The site on this hemerythrin HHE cation binding domain-containing protein from Maricaulis poses a problem of mixed chemistry. Its largely helical surface sets small and branched hydrophobic side chains among arginines, acids and amides, so a binder has to cover the greasy parts without stranding polar groups.

Target sequence: MFDTRFDPMDQINLMQENVLDCLGSAVENTLSSVRGAAAFQRGIDQLDRLSAFKADHVYAPLSADPLAREYVAHLDEQLLDLMARIDVLRTHVELGLEVGSDNAEGMADSLLALVRQLRISFSREAALIPVYAAWQERAPLHTAPPRELQLAGAHL

The starting design was a 63-residue, three-helix minibinder: SEILKALLKEYLPKVRKYFIKRMGGPSEEAEEAYEEWIKEELKNPAFIALFMLWAPYIIALRA

Here is the predicted structure of the unmutated complex.
Amino acid sequence: MFDTRFDPMDQINLMQENVLDCLGSAVENTLSSVRGAAAFQRGIDQLDRLSAFKADHVYAPLSADPLAREYVAHLDEQLLDLMARIDVLRTHVELGLEVGSDNAEGMADSLLALVRQLRISFSREAALIPVYAAWQERAPLHTAPPRELQLAGAHL
Amino acid sequence: SEILKALLKEYLPKVRKYFIKRMGGPSEEAEEAYEEWIKEELKNPAFIALFMLWAPYIIALRA
């Protein structure tokens, strides 16, 4: 139980930075260019990989705790909105020909907003999720929070 | 509620520190994004309950 939490959190941080790097490259090269569209697609592929990794290594272990599961669902609600906007943008990039120079500025604004919102979402996760890993390093017998604190939390 | 205020006063600075670090360091954008987020999360009963349950564990967060 001890080592597994550190490994997933380090990998998540790396994958988050990879997503932002790819999408940042797409911003720099513009979505209307071959290089920018390719960077955008790589960023989406990495985001899909990150989502699957989090589901397997963060959400699944937390699903047994009703409070943790409820809060994770709250965080995912915002990500689902971002994914819907990503899908719209991905469709426009794939069609290519429908997005002439007249629409390039709107797509660039949409991508920039998406990157900003992803960075904020990733930063929220980074601030909260590593608590398990840090707790396990401090408390060798990690089975439950102290009984007094656990009962106090349950009565809120 | 005084226990909650004491816990938040002690532990929210660590949450803020990690958030700002992931945003690339202090900036007006990072500060505003944090304040907007925490203002809403403090209204969320699930956040408060989870935070209270995990308060001792948040002390273990590394700088």

All structures and binding effects described here were computed, and none was measured. Each variant was compared with its parent, the best design up to that point. Substitutions always refer to the binder.

## Variant 1: Glu41Asp

Predicted binding worsened with Glu41Asp. In the parent, Glu41 on the binder's second helix lay against target Tyr71 and hydrogen-bonded to target His74. Aspartate keeps the charge but is one methylene shorter, so reach may have mattered, although the variant could not be placed reliably.

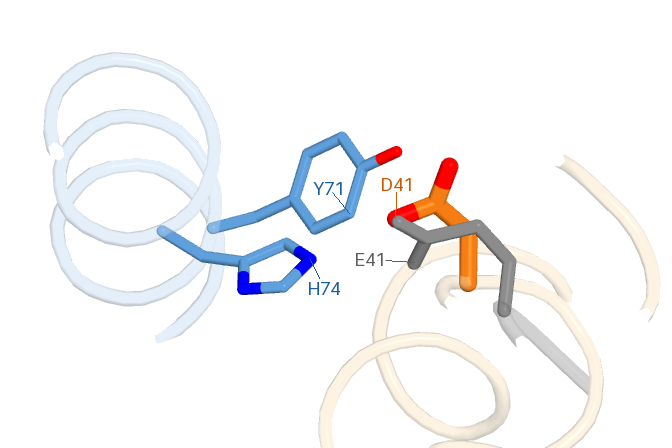
Glu41Asp laid onto the parent's pose beside target Tyr71 and His74, with the old side chain gray, the new one orange and target residues blue. In every panel, a dashed line is a polar contact in that particular model; the discussion ignores those that don't recur across predictions.

## Variant 2: Tyr18Phe + Asn44His

Carrying Tyr18Phe + Asn44His, the binder formed a far weaker predicted interaction. Its first helix had rested Tyr18 on target Ala127, while Asn44, in a loop, had hydrogen-bonded to target His74. No trustworthy pose emerged, and the lost hydroxyl could not be separated from the replaced amide.

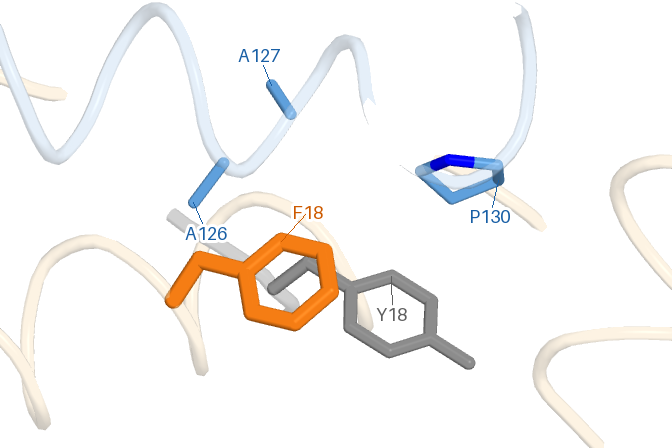
Tyr18Phe with target Ala126, Ala127 and Pro130.

## Variant 3: Phe19His + Met52Trp

The Phe19His + Met52Trp variant fell far short of the parent in the predictions. Binder Phe19 had covered target Ser123 and Arg124, and Met52 on the third helix had touched target Leu156. Either a more polar ring or a bulky indole could have disturbed that packing, but the pose was too uncertain to tell.

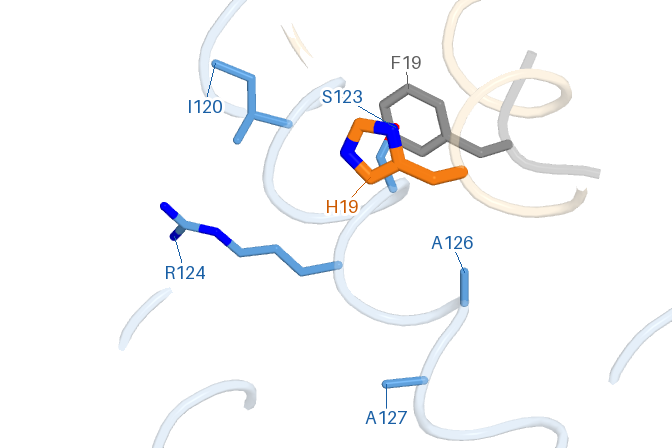
Phe19His with target Ile120, Ser123, Arg124 and Ala127.

## Variant 4: Glu29Ser + Leu61Ile

Introducing Glu29Ser + Leu61Ile lowered predicted binding. Binder position 29, on the second helix, only grazed target Arg116 before and after, while position 61, near the C-terminus, traded slight contact with target Pro130 and Val131 for a brush with Arg138. Such marginal contacts explained little, though losing an acid near an arginine may have contributed.

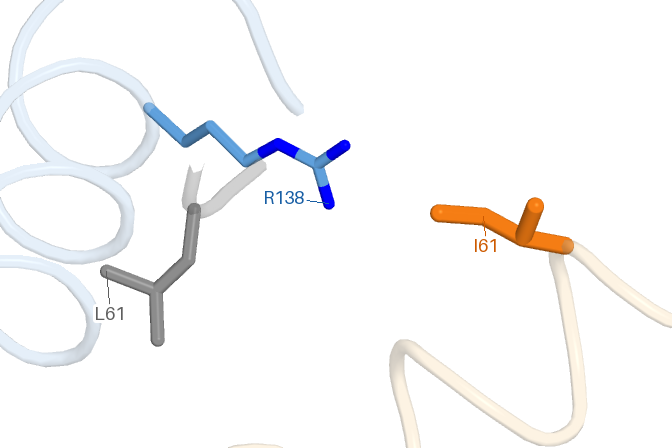
Leu61Ile near target Arg138, with the old binder laid onto the new pose.

## Variant 5: Glu41Arg + Leu61Phe

Predicted binding dropped sharply with Glu41Arg + Leu61Phe. The pair reversed the binder's charge beside target Tyr71 and His74 and enlarged a side chain at the rim. Without a dependable pose, neither could be singled out.

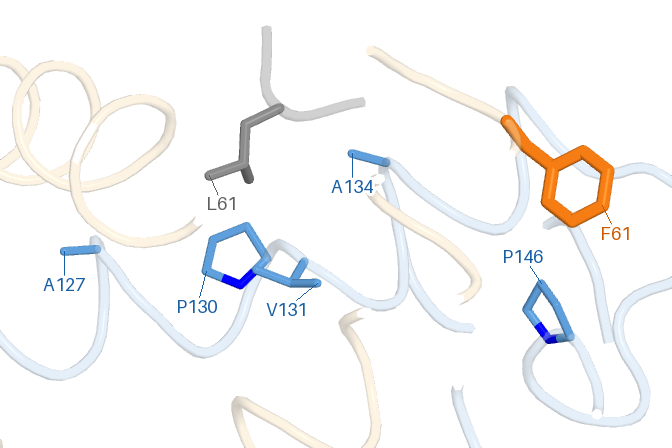
Leu61Phe laid onto the parent's pose, near target Pro130, Val131 and Ala134.

## Variant 6: Tyr18Asn + Trp54Tyr

With Tyr18Asn + Trp54Tyr, the modelled interaction was far stronger than the parent's. Binder Asn18 met target Ala126 and Ile129 in place of Ala127. On the third helix, Tyr54 spread over target Pro130, Val131 and Ala134, where tryptophan had engaged Val131.

The pose shifted. Binder Tyr11 gained a hydrogen bond to the backbone of target Ala127 and, with binder Lys14, settled on target Pro130. Some contacts were given up, including binder Ala33 on target Ile120. Smaller side chains plausibly let the helices seat differently, but neither substitution could claim the credit alone. Both were carried forward.

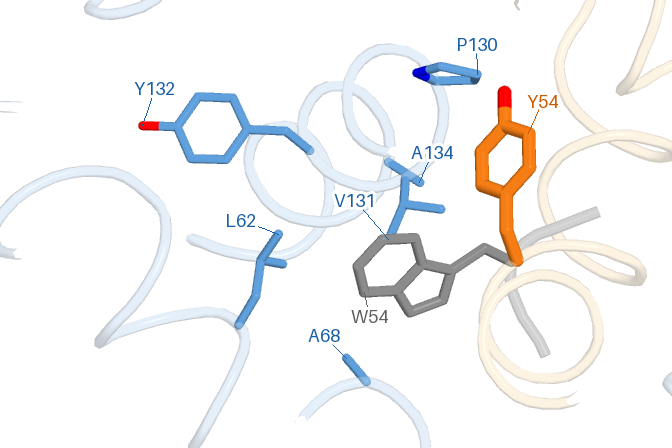
Trp54Tyr with target Pro130, Val131 and Ala134.

## Variant 7: Ala33Leu

Ala33Leu outperformed the parent in the predictions. Alanine on the binder's second helix no longer made steady contact, whereas leucine reached target Ile120, probably filling a hydrophobic gap left by the shift. Binder Ala49 also regained target Leu67, although binder Glu41 lost its hydrogen bond to target His74. Leu33 joined the parent.

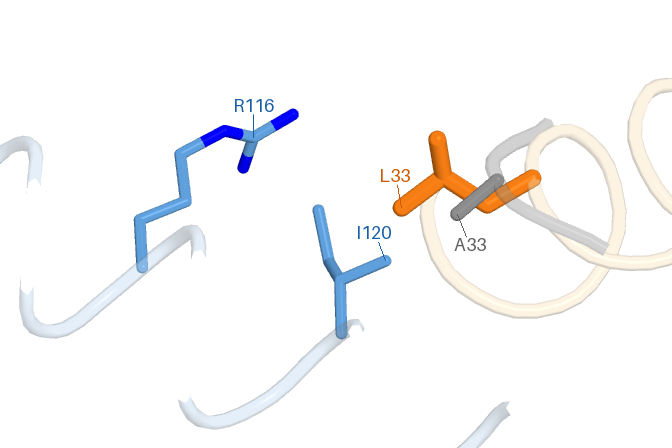
Ala33Leu with target Arg116 and Ile120.

## Variant 8: Leu61Gln

Introducing Leu61Gln reduced predicted binding. Neither side chain touched the target consistently, yet binder Val15 came off target Ala126 and binder Ala49 off target Leu67. The effect seemed indirect, and local contacts did not explain it.

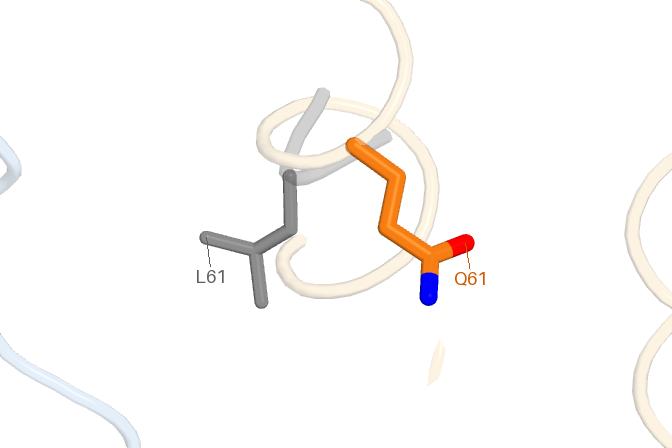
Leu61Gln, with no target residue close enough to be drawn.

## Variant 9: Glu41Lys

Binding was predicted to be much worse with Glu41Lys. In this parent, the glutamate both packed against and hydrogen-bonded to target Tyr71; lysine merely skimmed target Tyr71, His74, Leu75 and Gln78. The pose moved, and binder Tyr11 lost its hold on target Ala127 and Pro130. Lysine cannot accept a hydrogen bond from the tyrosine hydroxyl, which may account for the loss.

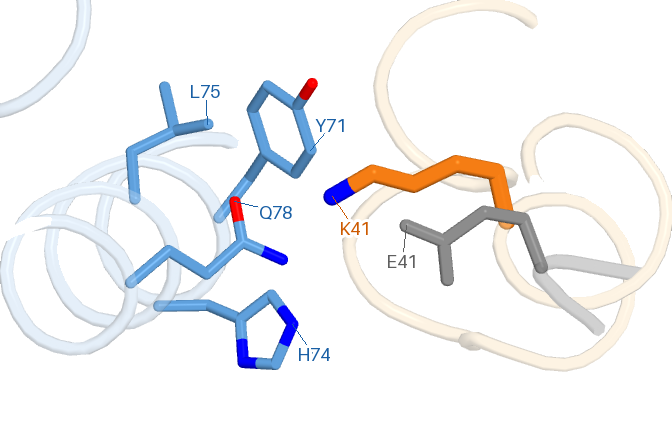
Glu41Lys with target Tyr71, His74, Leu75 and Gln78.

## Variant 10: Leu50Ile

Carrying Leu50Ile, the binder made a much weaker computed interaction. From the third helix, its Leu50 had nestled among target Ala68, Tyr71, Ala127, Leu128 and Val131. Isoleucine retained only Tyr71 and Val131, and binder Tyr11 again lost its hydrogen bond. Since the two are isomers, shape was the likely cause: branching next to the backbone leaves less bulk at the tip to fill a pocket.

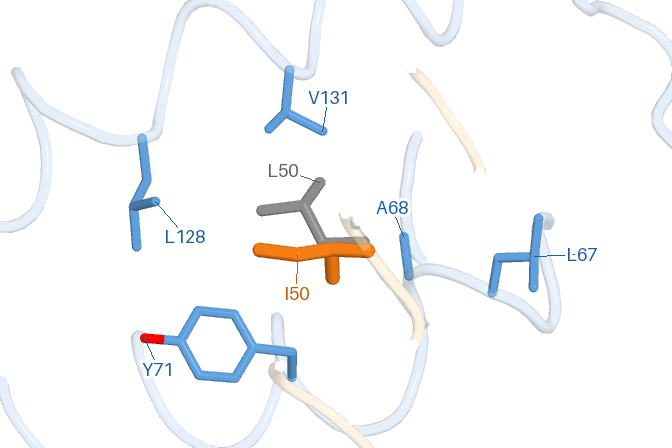
Leu50Ile among target Ala68, Tyr71, Leu128 and Val131, with the old binder laid onto the new pose.

## Variant 11: Lys14Met + Tyr54Leu

The Lys14Met + Tyr54Leu variant underperformed the parent in the predictions. Binder Met14 stayed on target Pro130, as lysine had. Leu54 kept target Val131 and Ala134 and added Trp135 and Arg138, but the pose shifted and binder Tyr11 left target Ala127 and Pro130. The added contacts apparently did not compensate, and either substitution could have been responsible.

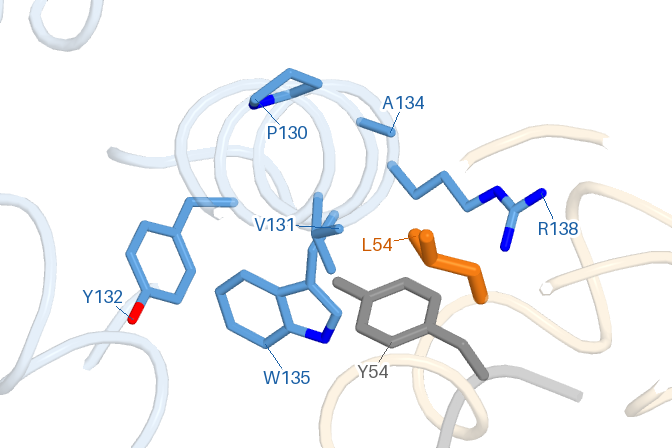
Tyr54Leu with target Val131, Ala134, Trp135 and Arg138.

## Variant 12: Tyr54Arg

Introducing Tyr54Arg cut predicted binding steeply. Arginine kept target Ala134 but lost Val131, and the binder's Tyr11 hydrogen bond disappeared. A flexible, charged side chain was presumably a poorer cover for this nonpolar patch than a tyrosine ring.

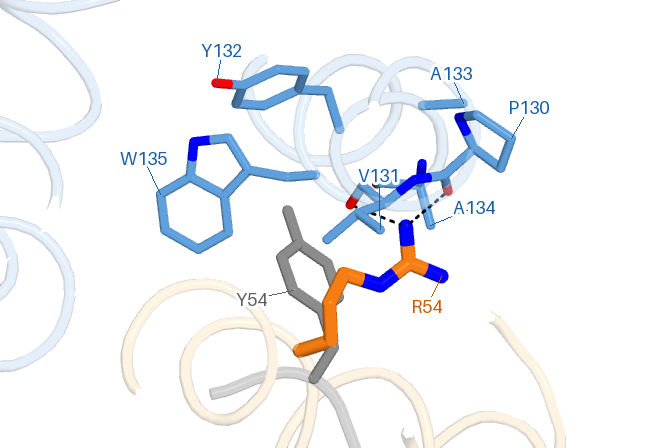
Tyr54Arg with target Pro130, Val131 and Ala134.

## Variant 13: Ala49Ser

Predicted binding declined with Ala49Ser. The alanine, on the binder's third helix, had packed against target Leu67; serine hydrogen-bonded to that residue's backbone instead, and binder Val15 lost target Ala126. The new bond may not have repaid the cost of taking a hydroxyl out of water beside a leucine.

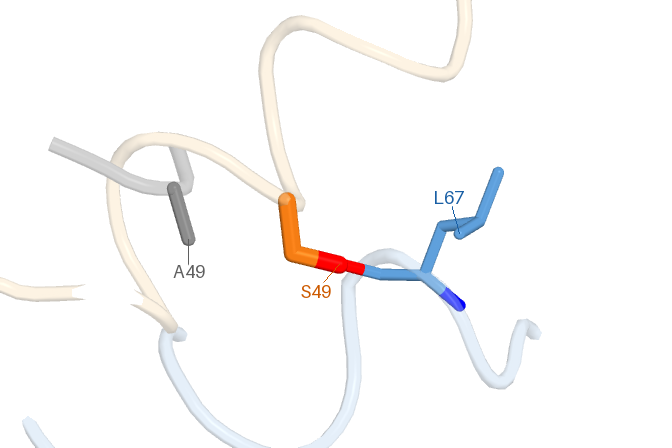
Ala49Ser with target Leu67.

## Variant 14: Ile58Leu

With Ile58Leu, the modelled interaction was far weaker than the parent's. Isoleucine on the binder's third helix had made no steady contact, and leucine reached target Ala134. However, the pose shifted: binder Val15 and Asn18 left target Ala126, and Tyr11 lost its hydrogen bond. A gain at the edge seemed to have pulled the first helix out of register.

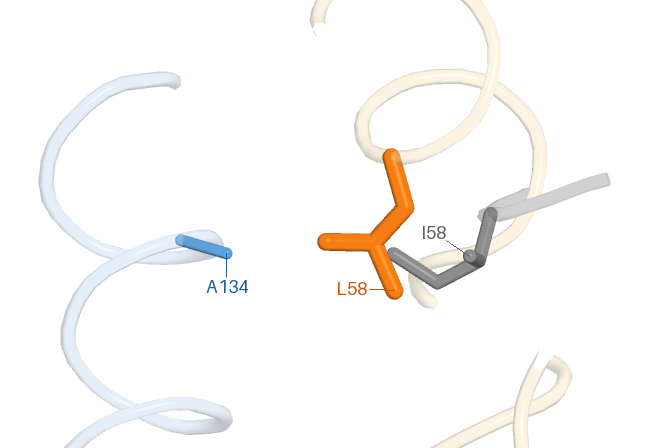
Ile58Leu with target Ala134.

## Variant 15: Arg22Lys + Glu29Gln

The Arg22Lys + Glu29Gln variant was predicted to bind less well than the parent. From the binder's first helix, Arg22 had hydrogen-bonded to target Asn13 and the Phe122 backbone and formed a salt bridge with target Glu125. Lysine bonded to target Asn13 and Gln16 but missed Phe122 and Glu125. Meanwhile Gln29 gave up the salt bridge that Glu29 had by then made with target Arg116. Either loss could have mattered.

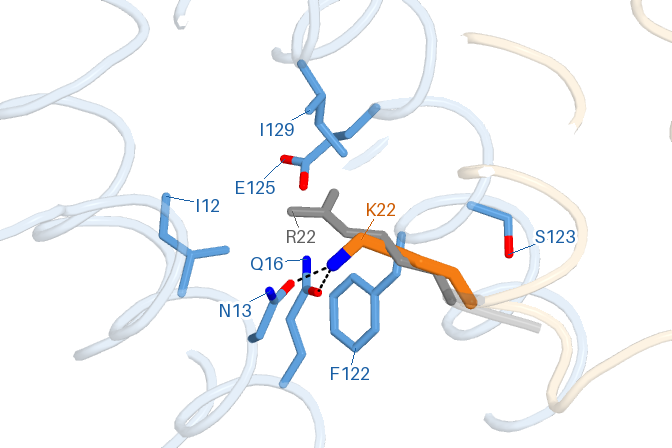
Arg22Lys with target Asn13, Gln16, Phe122 and Glu125.

## Variant 16: Arg22Phe

Introducing Arg22Phe greatly lowered predicted binding. The ring lay against target Asn13, Ser123, Ala126 and Ile129 but could replace neither the side-chain hydrogen bonds nor the salt bridge to target Glu125. Binder Tyr11 also lost its hydrogen bond. This polar cluster appeared to need the guanidinium's charge and spread of donors more than extra packing.

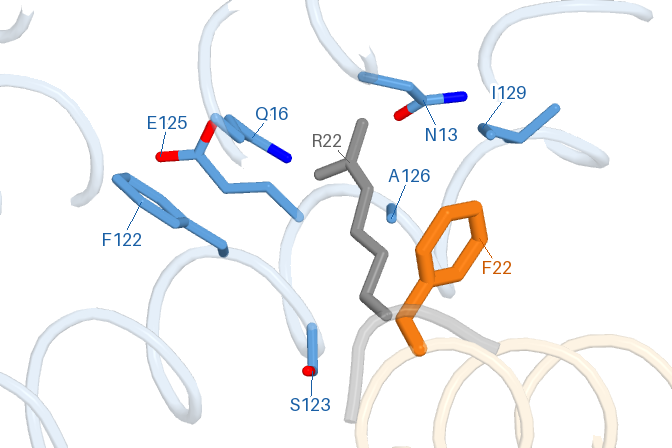
Arg22Phe with target Asn13, Ser123, Glu125, Ala126 and Ile129.

## Variant 17: Pro56Lys

Predicted binding improved with Pro56Lys. Proline had made no lasting contact, whereas lysine formed a salt bridge with Asp65 in a target loop. Binder Met52 gained target Leu67, and binder Tyr57 gained target Val131 and Trp135, though binder Met23 lost target Arg119 and binder Tyr54 lost target Ala134. Besides pairing charges, the substitution restored a backbone NH, which may have regularized the third helix. It was carried forward.

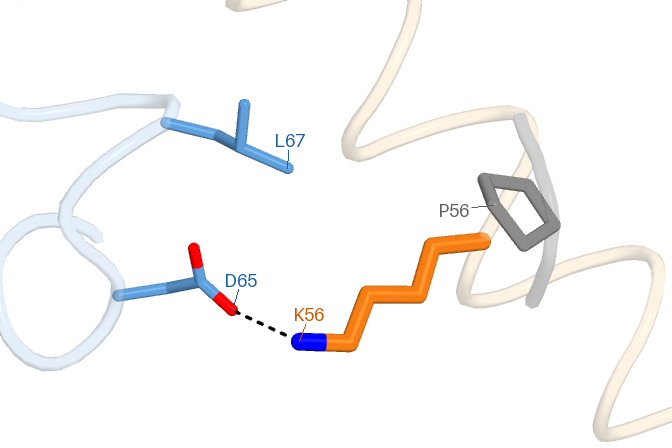
Pro56Lys with target Asp65 and Leu67, with the old binder laid onto the new pose.

## Variant 18: Glu41Gly

Carrying Glu41Gly, the binder formed a much weaker predicted interaction. Both the packing and the hydrogen bond with target Tyr71 vanished, the pose shifted, and binder Tyr11 and Lys14 came off target Pro130. Glycine may also have loosened the helix. Taken with aspartate, arginine and lysine, this suggested a need for both glutamate's length and its carboxylate.

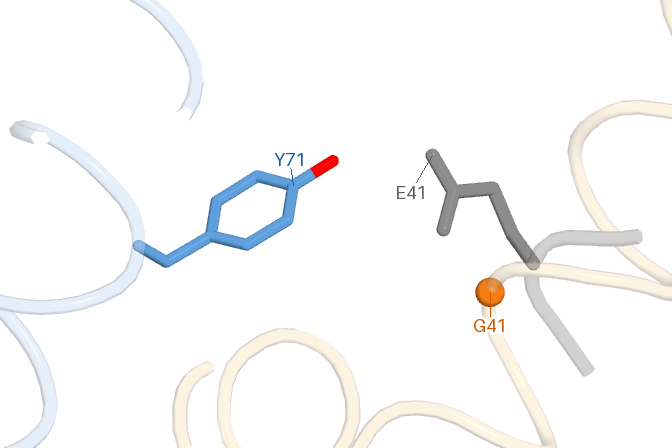
Glu41Gly with target Tyr71.

## What the target wants from a binder

The best design overall came from variant 17 and combined Tyr18Asn + Ala33Leu + Trp54Tyr + Pro56Lys. Its interface was confidently modelled, and its predicted binding was far better than the starting design's.

Final sequence: SEILKALLKEYLPKVRKNFIKRMGGPSEEAEELYEEWIKEELKNPAFIALFMLYAKYIIALRA

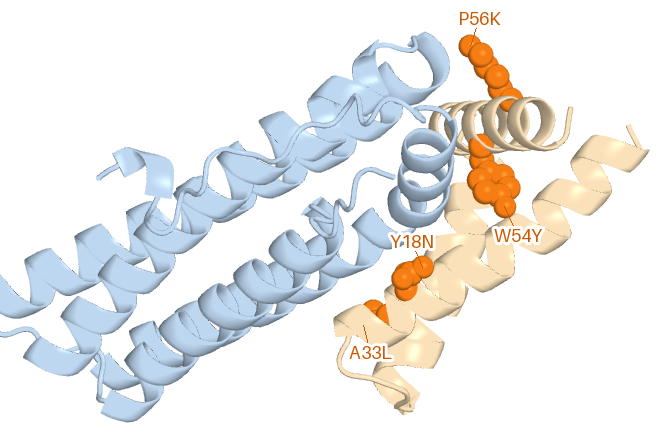
The final complex, with the target pale blue, the binder pale orange and side chains that differ from the start as orange spheres.

The predictions favored a closely fitted hydrophobic center: binder Leu50 in the pocket between target Tyr71 and Val131, Ala49 against target Leu67, and Leu33 reaching target Ile120. They favored Tyr54 over target Pro130 and Val131, together with the compact Asn18 by target Ala126. Around these, they preferred polar side chains long enough to meet their partners: binder Arg22 at target Asn13 and Glu125, Glu41 at target Tyr71, and Lys56 at target Asp65. Binder Glu29 paired with target Arg116, although its contribution was never isolated.

The predictions argued against shortening or reversing the acid at binder position 41, an aromatic ring at 22, beta-branching at 50, a hydroxyl at 49 and arginine at 54. They also favored leaving Ile58 and Leu61 alone. Above all, they disfavored new contacts that came at the expense of the first helix's seating, since many weaker variants lost binder Val15's packing on target Ala126 or binder Tyr11's hydrogen bond to the backbone of target Ala127.